The site on the DUF1579 domain-containing protein from Xanthomonadales posed a mixed chemical problem. Its strands presented aromatic and aliphatic side chains, while the neighbouring loops added acidic residues and exposed backbone, so a binder had to cover nonpolar surface without stranding polar groups. All structures and binding outcomes here were computed, and no affinity measurement supports them.

Target sequence: MPEPPIWSRIEPSIGQETVMRGRLSTLLFGVLLCTGPAQGQTPPPACTSEAHRQFDFWLGDWEVDGGTDGKTPVGKSSITRVAKGCAIHENWRSANGGDGHSLNALDPATGQWNQFWVGADGVILRLAGGIEDGAMVLGGTLDLANGKPQLQRVTWTPMADGRVSQRWETSDDDGKHWTTSFLGFYRNAK

Starting design, a 65-residue minibinder: MSEFERLAEQLVELAKQSIDPASKLAALYGARALRKADPGSPEGQALAERARRDIRKMRRQIARQ

The two are predicted to dock like this:
């Protein structure tokens, strides 16, 4: 039998416990005890920091062009804000009928963005990283079961003309050399 | 080289040539599945048949790129 699903082993967030413990600081407990202590200042809505907006340039309804000439339609994607701004959802639809989805979120405990991708053929890819020189750069590893993992690096770059480029690179030598596997250009759908 | 490894290598090579990112990932996943499969099992043989179909499909898609 395979191991239990990953969600059955998820540990509680340390950040949640820390926030809860820090909210019980009322110096006047002895004066007006018939009202329980008010929570301290209501925390701001979650996921509103500047860091949470770092991937917002990818939001939109896109037609995606690729191929050697950068002008061949390769798919469409709807990139939307979900979970009240805590995540960005990708709904990818290939021109060849493929399908995939991802959730993308900033993890406040690590300061990193994380992507979880699921494709229609059961493919799962996990990426993590953050902003580098104005681009979102996420990396991960794919075990090809040939004795050496393949590194993945995906870079989303906002372009001056309003498009977003997405470059997917791979390395077979532990990051010493990178080969572009896919280069796509996200253009606003009309 | 075994038949399953030959199929896996073909999928990896076609993944490099495809301009469709979803097809690239699916091909890499198929290659991984073949490399982990038991060729003597019905499950392994089903994977090989799927891989042969996917290879033909990808070759046609690539020819139209």
């Amino acid at each position: 039998m395979p191991e239990p699903p990953i969600w059955s082993r998820i540990e509680p967030s340390i950040g949640q416990e820390t926030v809860m413990r820090g909210r019980l600081s009322t110096l006047l407990f002895g004066v007006l005890l018939c009202t329980g202590p008010a929570q301290g200042q209501t925390p701001p809505p979650a996921c509103t920091s500047e860091a949470h907006r770092q991937f917002d340039f990818w939001l939109g309804d896109w037609e995606v062009d690729g191929g050697t000439d950068g002008k061949t339609p390769v798919g469409k994607s709807s990139i939307t804000r979900v979970a009240k701004g805590c995540a960005i959802h990708e709904n990818w639809r290939s021109a060849n009928g493929g399908d995939g989805h991802s959730l993308n979120a900033l993890d406040p405990a690590t300061g990193q963005w994380n992507q979880f991708w699921v494709g229609a053929d059961g493919v799962i890819l996990r990426l993590a990283g953050g902003i580098e020189d104005g681009a979102m750069v996420l990396g991960g590893t794919l075990d090809l079961a040939n004795g050496k993992p393949q590194l993945q690096r995906v870079t989303w770059t906002p372009m001056a003309d309003g498009r977003v480029s997405q470059r997917w690179e791979t390395s077979d030598d532990d990051g010493k050399h990178w080969t572009t596997s896919f280069l796509g250009f996200y253009r606003n759908a009309k | 080289m075994s038949e399953f490894e030959r199929l896996a290598e073909q999928l990896v090579e076609l993944a490099k040539q495809s301009i469709d990112p979803a097809s690239k990932l699916a091909a890499l996943y198929g290659a991984r599945a073949l490399r982990k499969a038991d060729p003597g099992s019905p499950e392994g043989q089903a994977l090989a048949e799927r891989a042969r179909r996917d290879i033909r499909k990808m070759r046609r898609q690539i020819a139209r790129q």

The binder met the target mainly through helix 2 and the loop preceding it. Every substitution was made in the binder and compared with the current lead, initially the starting design.

In silico, the first step, A26->V in helix 2, left affinity for the target essentially unchanged. Alanine had rested against target D121, whereas valine only grazed D121 and V123. The added methyl groups apparently found little to cover, and alanine was retained.

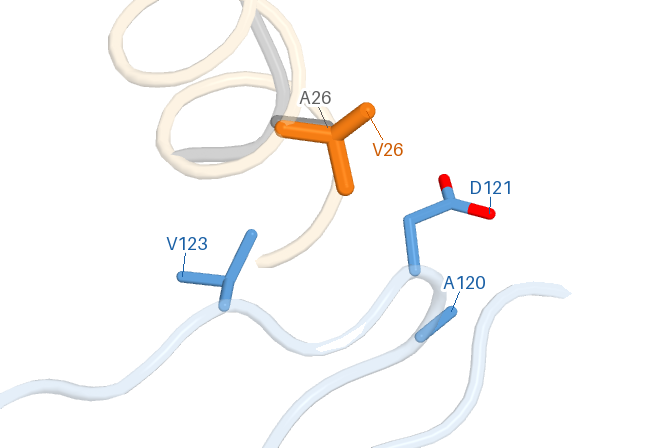
A26->V beside target A120, D121 and V123, with the old side chain gray, the new one orange and target residues blue. Each close-up shows one of several predicted models, with close polar atoms joined by dashes; the text goes by what most predictions agree on, which may be fewer bonds.

Variant P21->V, at the start of helix 2, showed a large loss in predicted affinity. Proline had nestled against target W92, W168 and F182, and the valine variant could not be placed reliably. Proline suits both aromatic faces and the first turn of a helix, and either role may have been lost.

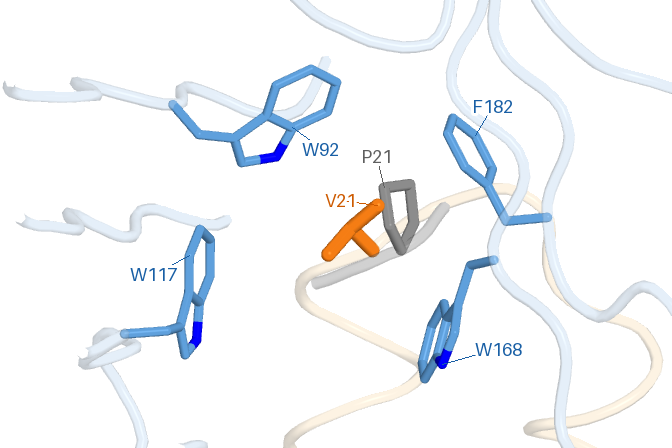
P21->V laid onto the earlier pose, with target W92, W117, W168 and F182.

L25->V was notable for severely impairing modelled binding. This helix 2 leucine had occupied a hydrophobic patch formed by target W117, V123, L125 and W168. No dependable binding geometry emerged with valine, which is shorter, less favourable in helices and probably unable to fill that space.

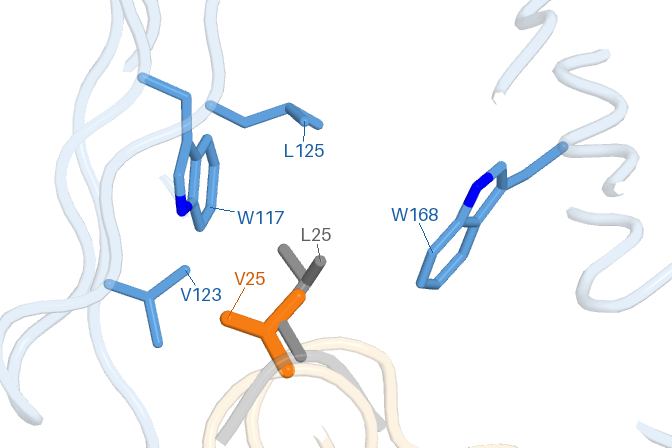
L25->V laid onto the earlier pose, with target W117, V123, L125 and W168.

When Y29->F, a turn further along the helix, was set against the current lead, its predicted binding was superior. Tyrosine had contacted target V123 alone, while phenylalanine also reached I124 and L142. Removing the hydroxyl plausibly let the ring settle against this nonpolar surface. The variant became the current lead.

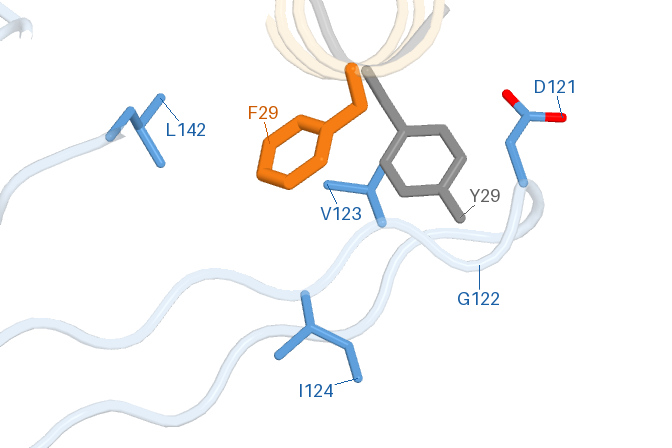
Y29->F with target D121, G122, V123, I124 and L142.

In silico, L25->M lowered affinity sharply. Leucine had lain against target W117, L125 and W168 in the current lead, but methionine gave no trustworthy pose. Together with the valine result, this suggested that the patch required leucine's particular branched shape as well as its hydrophobicity.

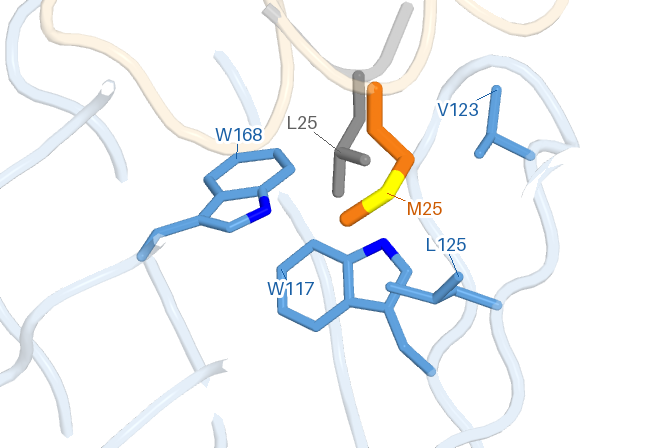
L25->M with target W117, V123, L125 and W168.

Variant I19->L, in the loop before helix 2, registered a loss in computed affinity. Both isomers touched target G67, T72 and V74, so the contacts did not explain the difference. Isoleucine stayed in place.

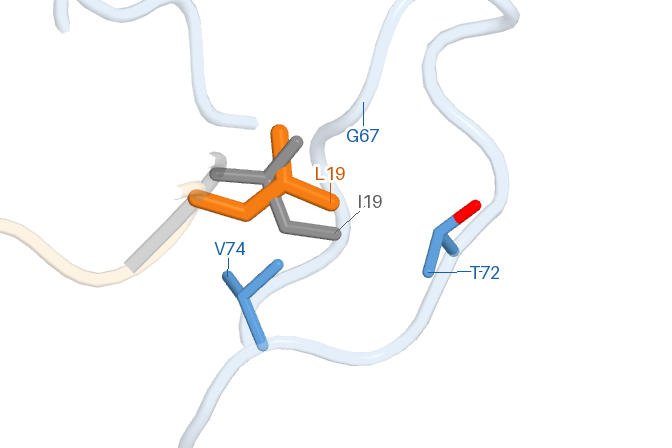
I19->L with target G67, T72 and V74.

At the adjacent loop position, D20->N greatly weakened predicted binding. Aspartate had formed a hydrogen bond with target S94, and the asparagine variant had no well-defined position on the target. Because the two residues are similar in size, the carboxylate itself seemed important, perhaps as a stronger acceptor or as a cap for helix 2.

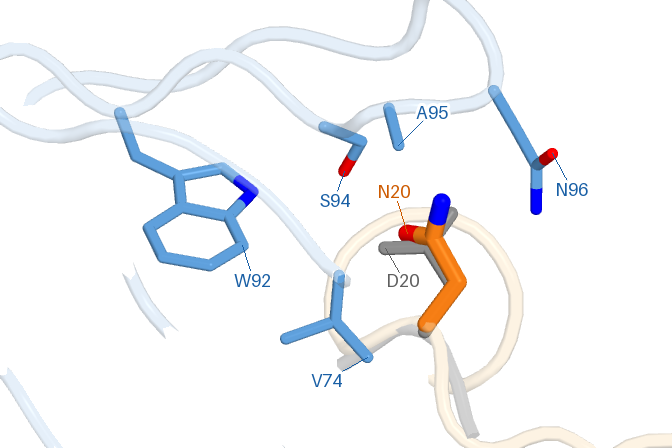
D20->N laid onto the earlier pose, with target V74, W92, S94, A95 and N96.

The next step combined I19->Q and P21->K, and its modelled binding was far inferior to that of the current lead. Glutamine hydrogen-bonded to the backbone of target G67 but gave up T72 and V74. Lysine formed a salt bridge with target E90 and kept W92 and W168, but lost F182. Binder K16 also paired with target D172. The new polar contacts apparently could not replace the nonpolar fit, although the individual effects could not be separated.

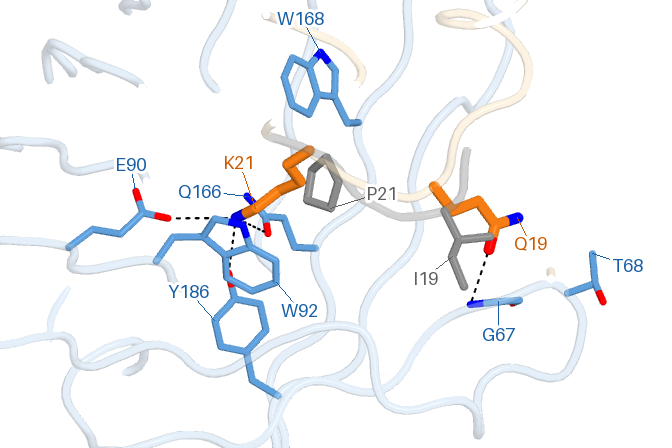
I19->Q and P21->K with target G67, T68, E90, W92, Q166, W168 and Y186.

In silico, F29->I lowered affinity substantially. Isoleucine kept target V123 and L142 but not I124, and binder R35 lost its hydrogen bond to the target L144 backbone and its contact with N146. Of the residues tried here, a flat ring without a hydroxyl seemed to seat the helix best.

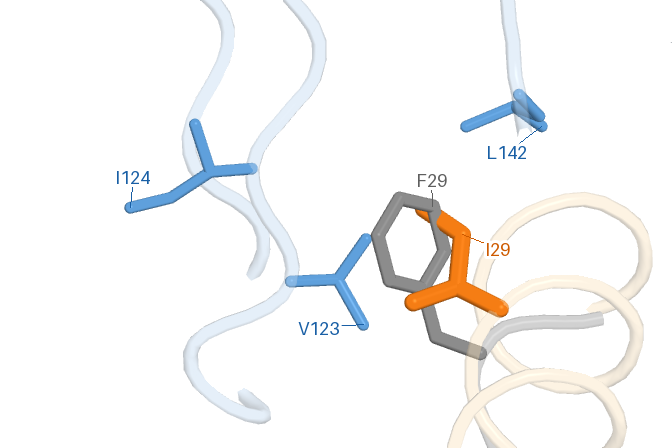
F29->I with target V123, I124 and L142.

Variant R32->E, further along helix 2, brought a loss in predicted affinity. Arginine had lain across target D143 and L144. Glutamate hydrogen-bonded to the D143 backbone, but left L144 and placed a negative charge near that aspartate. Binder R35 again lost its hold on L144 and N146. Repulsion and this loosened grip probably outweighed new contacts made by binder L28, K36 and R50.

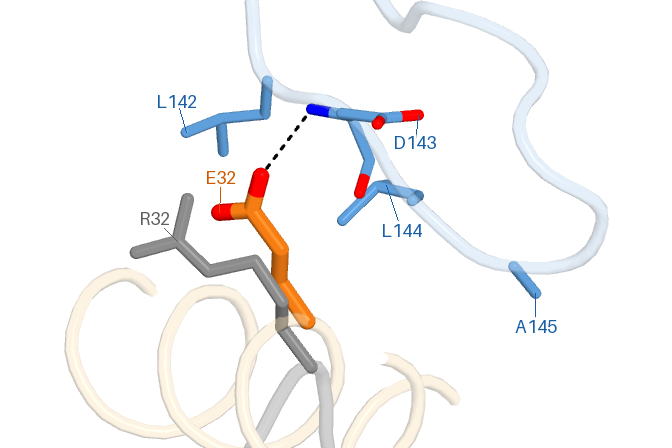
R32->E with target L142, D143, L144 and A145.

K36->F, late in helix 2, was predicted to impair binding severely. Lysine had leaned on target A145, and the phenylalanine variant could not be positioned with confidence. A rigid, uncharged ring may have been ill suited to this loop, with acidic D143 nearby.

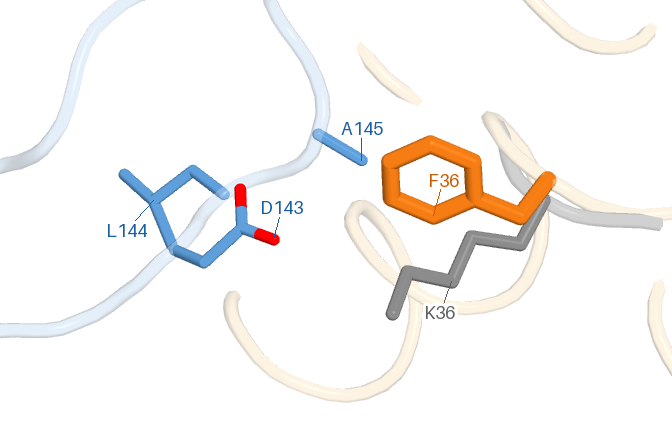
K36->F laid onto the earlier pose, with target D143, L144 and A145.

Set against the current lead, the variant carrying A22->S and K36->R had superior computed binding. Near the start of helix 2, alanine had only brushed target W92 and S94, whereas serine hydrogen-bonded to W92. At position 36, lysine's contact with target A145 gave way to an arginine salt bridge with D143. Either interaction could have contributed, and neither substitution was tested alone. Both were carried forward.

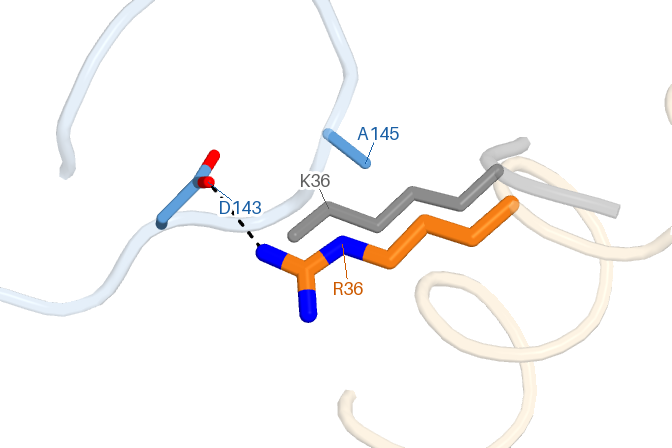
K36->R with target D143 and A145.

In silico, A26->V together with R32->L lowered affinity. Valine touched target D121 as alanine had, while leucine kept target L144 and exchanged D143 for L142. Binder L28 gained target W168, but P21 lost it, and hydrogen bonds from binder D20 to target N96 and from binder R35 to the L144 backbone disappeared. Since A26->V had been neutral in the starting design, R32->L was the likelier cause, though it was not isolated.

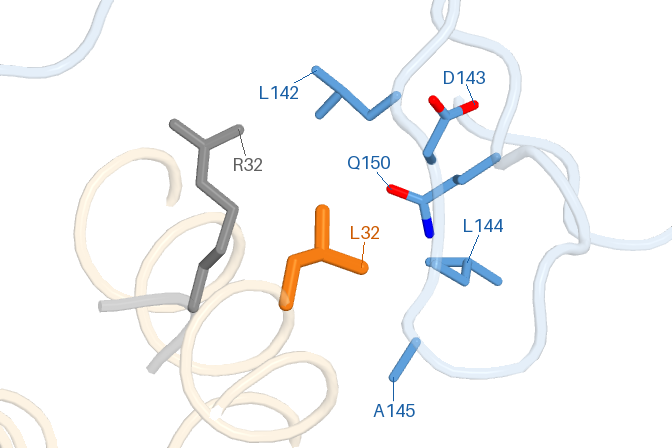
R32->L with target L142, D143, L144, A145 and Q150.

Variant A31->L, in helix 2, gave a gain in predicted affinity. Alanine had made no consistent target contact, and leucine merely skimmed target L144. Binder L28 gained target W168, while binder P21 lost W168 and A26 lost D121. These mixed changes did not clearly explain the gain, although a small shift of the helix was possible. The variant became the current lead.

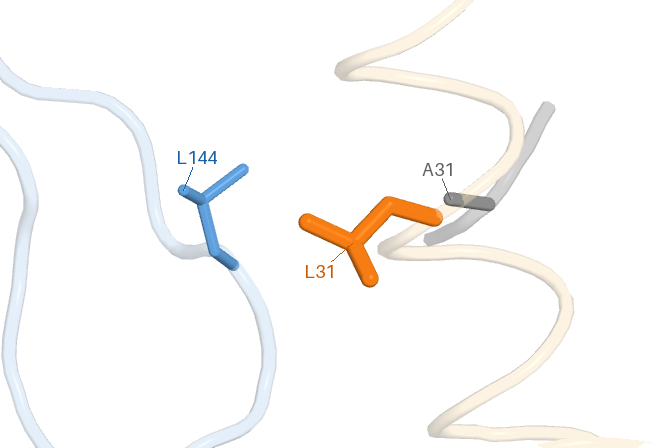
A31->L with target L144.

R35->K, one turn later, kept the charge yet strongly impaired modelled binding. Arginine had hydrogen-bonded to the backbone of target L144 and contacted A145 and N146, of which lysine kept only A145. Binder L28 lost L144 and binder R36 lost its salt bridge to D143, while binder R32 traded its packing on D143 for a bond to that residue's backbone. The longer reach and guanidinium group of arginine therefore appeared to secure this whole loop.

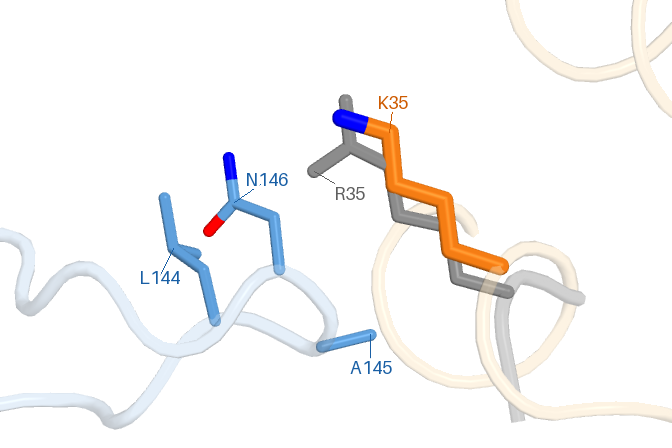
R35->K with target L144, A145 and N146.

Compared with the current lead, R32->K was inferior in predicted binding. Lysine retained target D143 but not L144, which binder L28 also released. Positive charge alone was evidently insufficient. Of the residues tried at this position, only arginine spanned both D143 and L144, which may explain the preference.

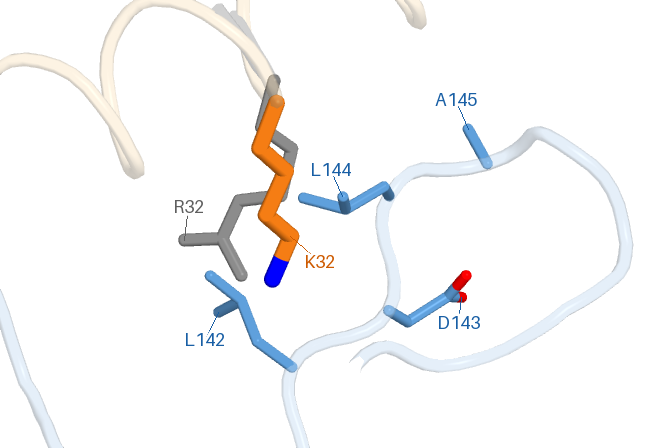
R32->K with target L142, D143, L144 and A145.

In silico, K24->M, early in helix 2, lowered affinity. Methionine preserved contact with target W168 and S181 but could not donate lysine's hydrogen bond to the S181 backbone. Binder I19 also came away from target G67, T72 and V74. These losses seemed to outweigh a salt bridge from binder K16 to target D172 and new tryptophan contacts for binder D20 and P21.

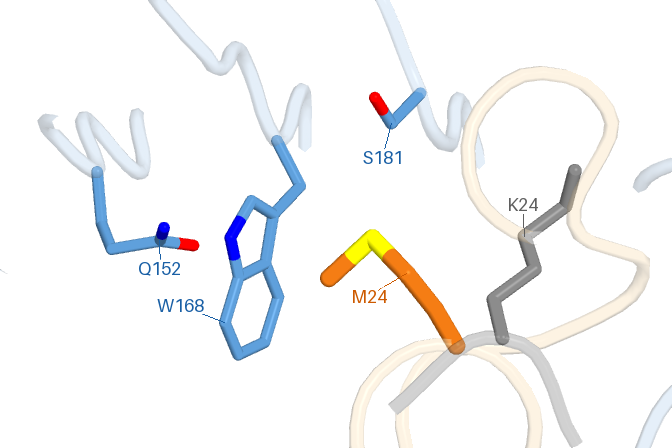
K24->M with target Q152, W168 and S181.

Variant D20->M showed a large loss in computed affinity. Methionine could not reproduce aspartate's hydrogen bond to target S94, and no reliable complex was obtained. As with asparagine, the result pointed to a need for the carboxylate in this loop.

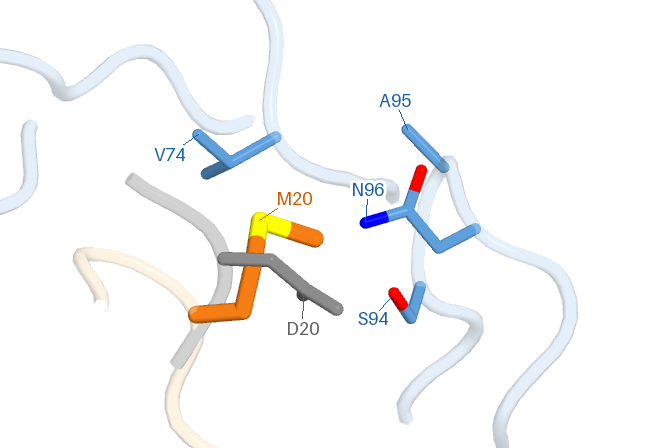
D20->M with target V74, S94, A95 and N96.

The best design overall carried A22->S, Y29->F, A31->L and K36->R. It was predicted to bind far better than the starting design, and its interface was modelled with confidence.

Final sequence: MSEFERLAEQLVELAKQSIDPSSKLAALFGLRALRRADPGSPEGQALAERARRDIRKMRRQIARQ

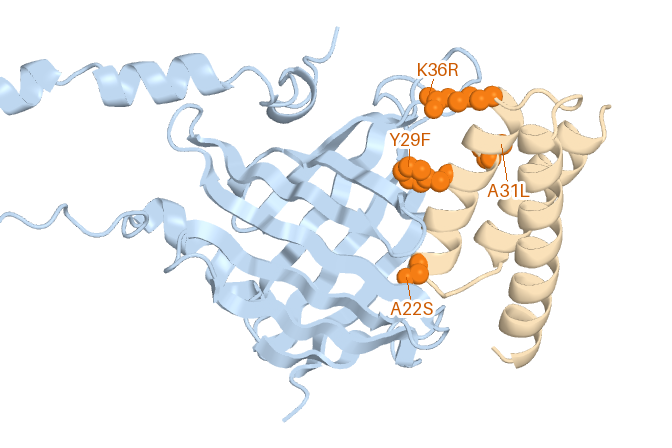
The final complex, with the target pale blue, the binder pale orange and the side chains that differ from the start shown as orange spheres.

For this target, the predictions favoured a closely fitted nonpolar centre: binder P21 against target W92 and F182, L25 among W117, V123, L125 and W168, and F29 against V123, L125 and L142. Binder L28, never varied, covered target L142, L144 and W168, and leucine was preferred to alanine at neighbouring position 31. At one end, the models favoured binder I19 over target G67, T72 and V74, a carboxylate at position 20 for target S94, and a lysine at 24 for the S181 backbone. At the other, they favoured arginines at 32 and 35 along the target loop from D143 to N146. Binder S22, bonded to target W92, and R36, paired with D143, were supported only as a combination.

The predictions argued against acidic or aromatic replacements facing the D143 loop, against removing polar anchors, and against trading nonpolar fit for new polar contacts. Even conservative exchanges at positions 19, 20, 25, 32 and 35 were unfavourable, suggesting that this site selected for exact shape and hydrogen-bonding geometry as well as general chemical character.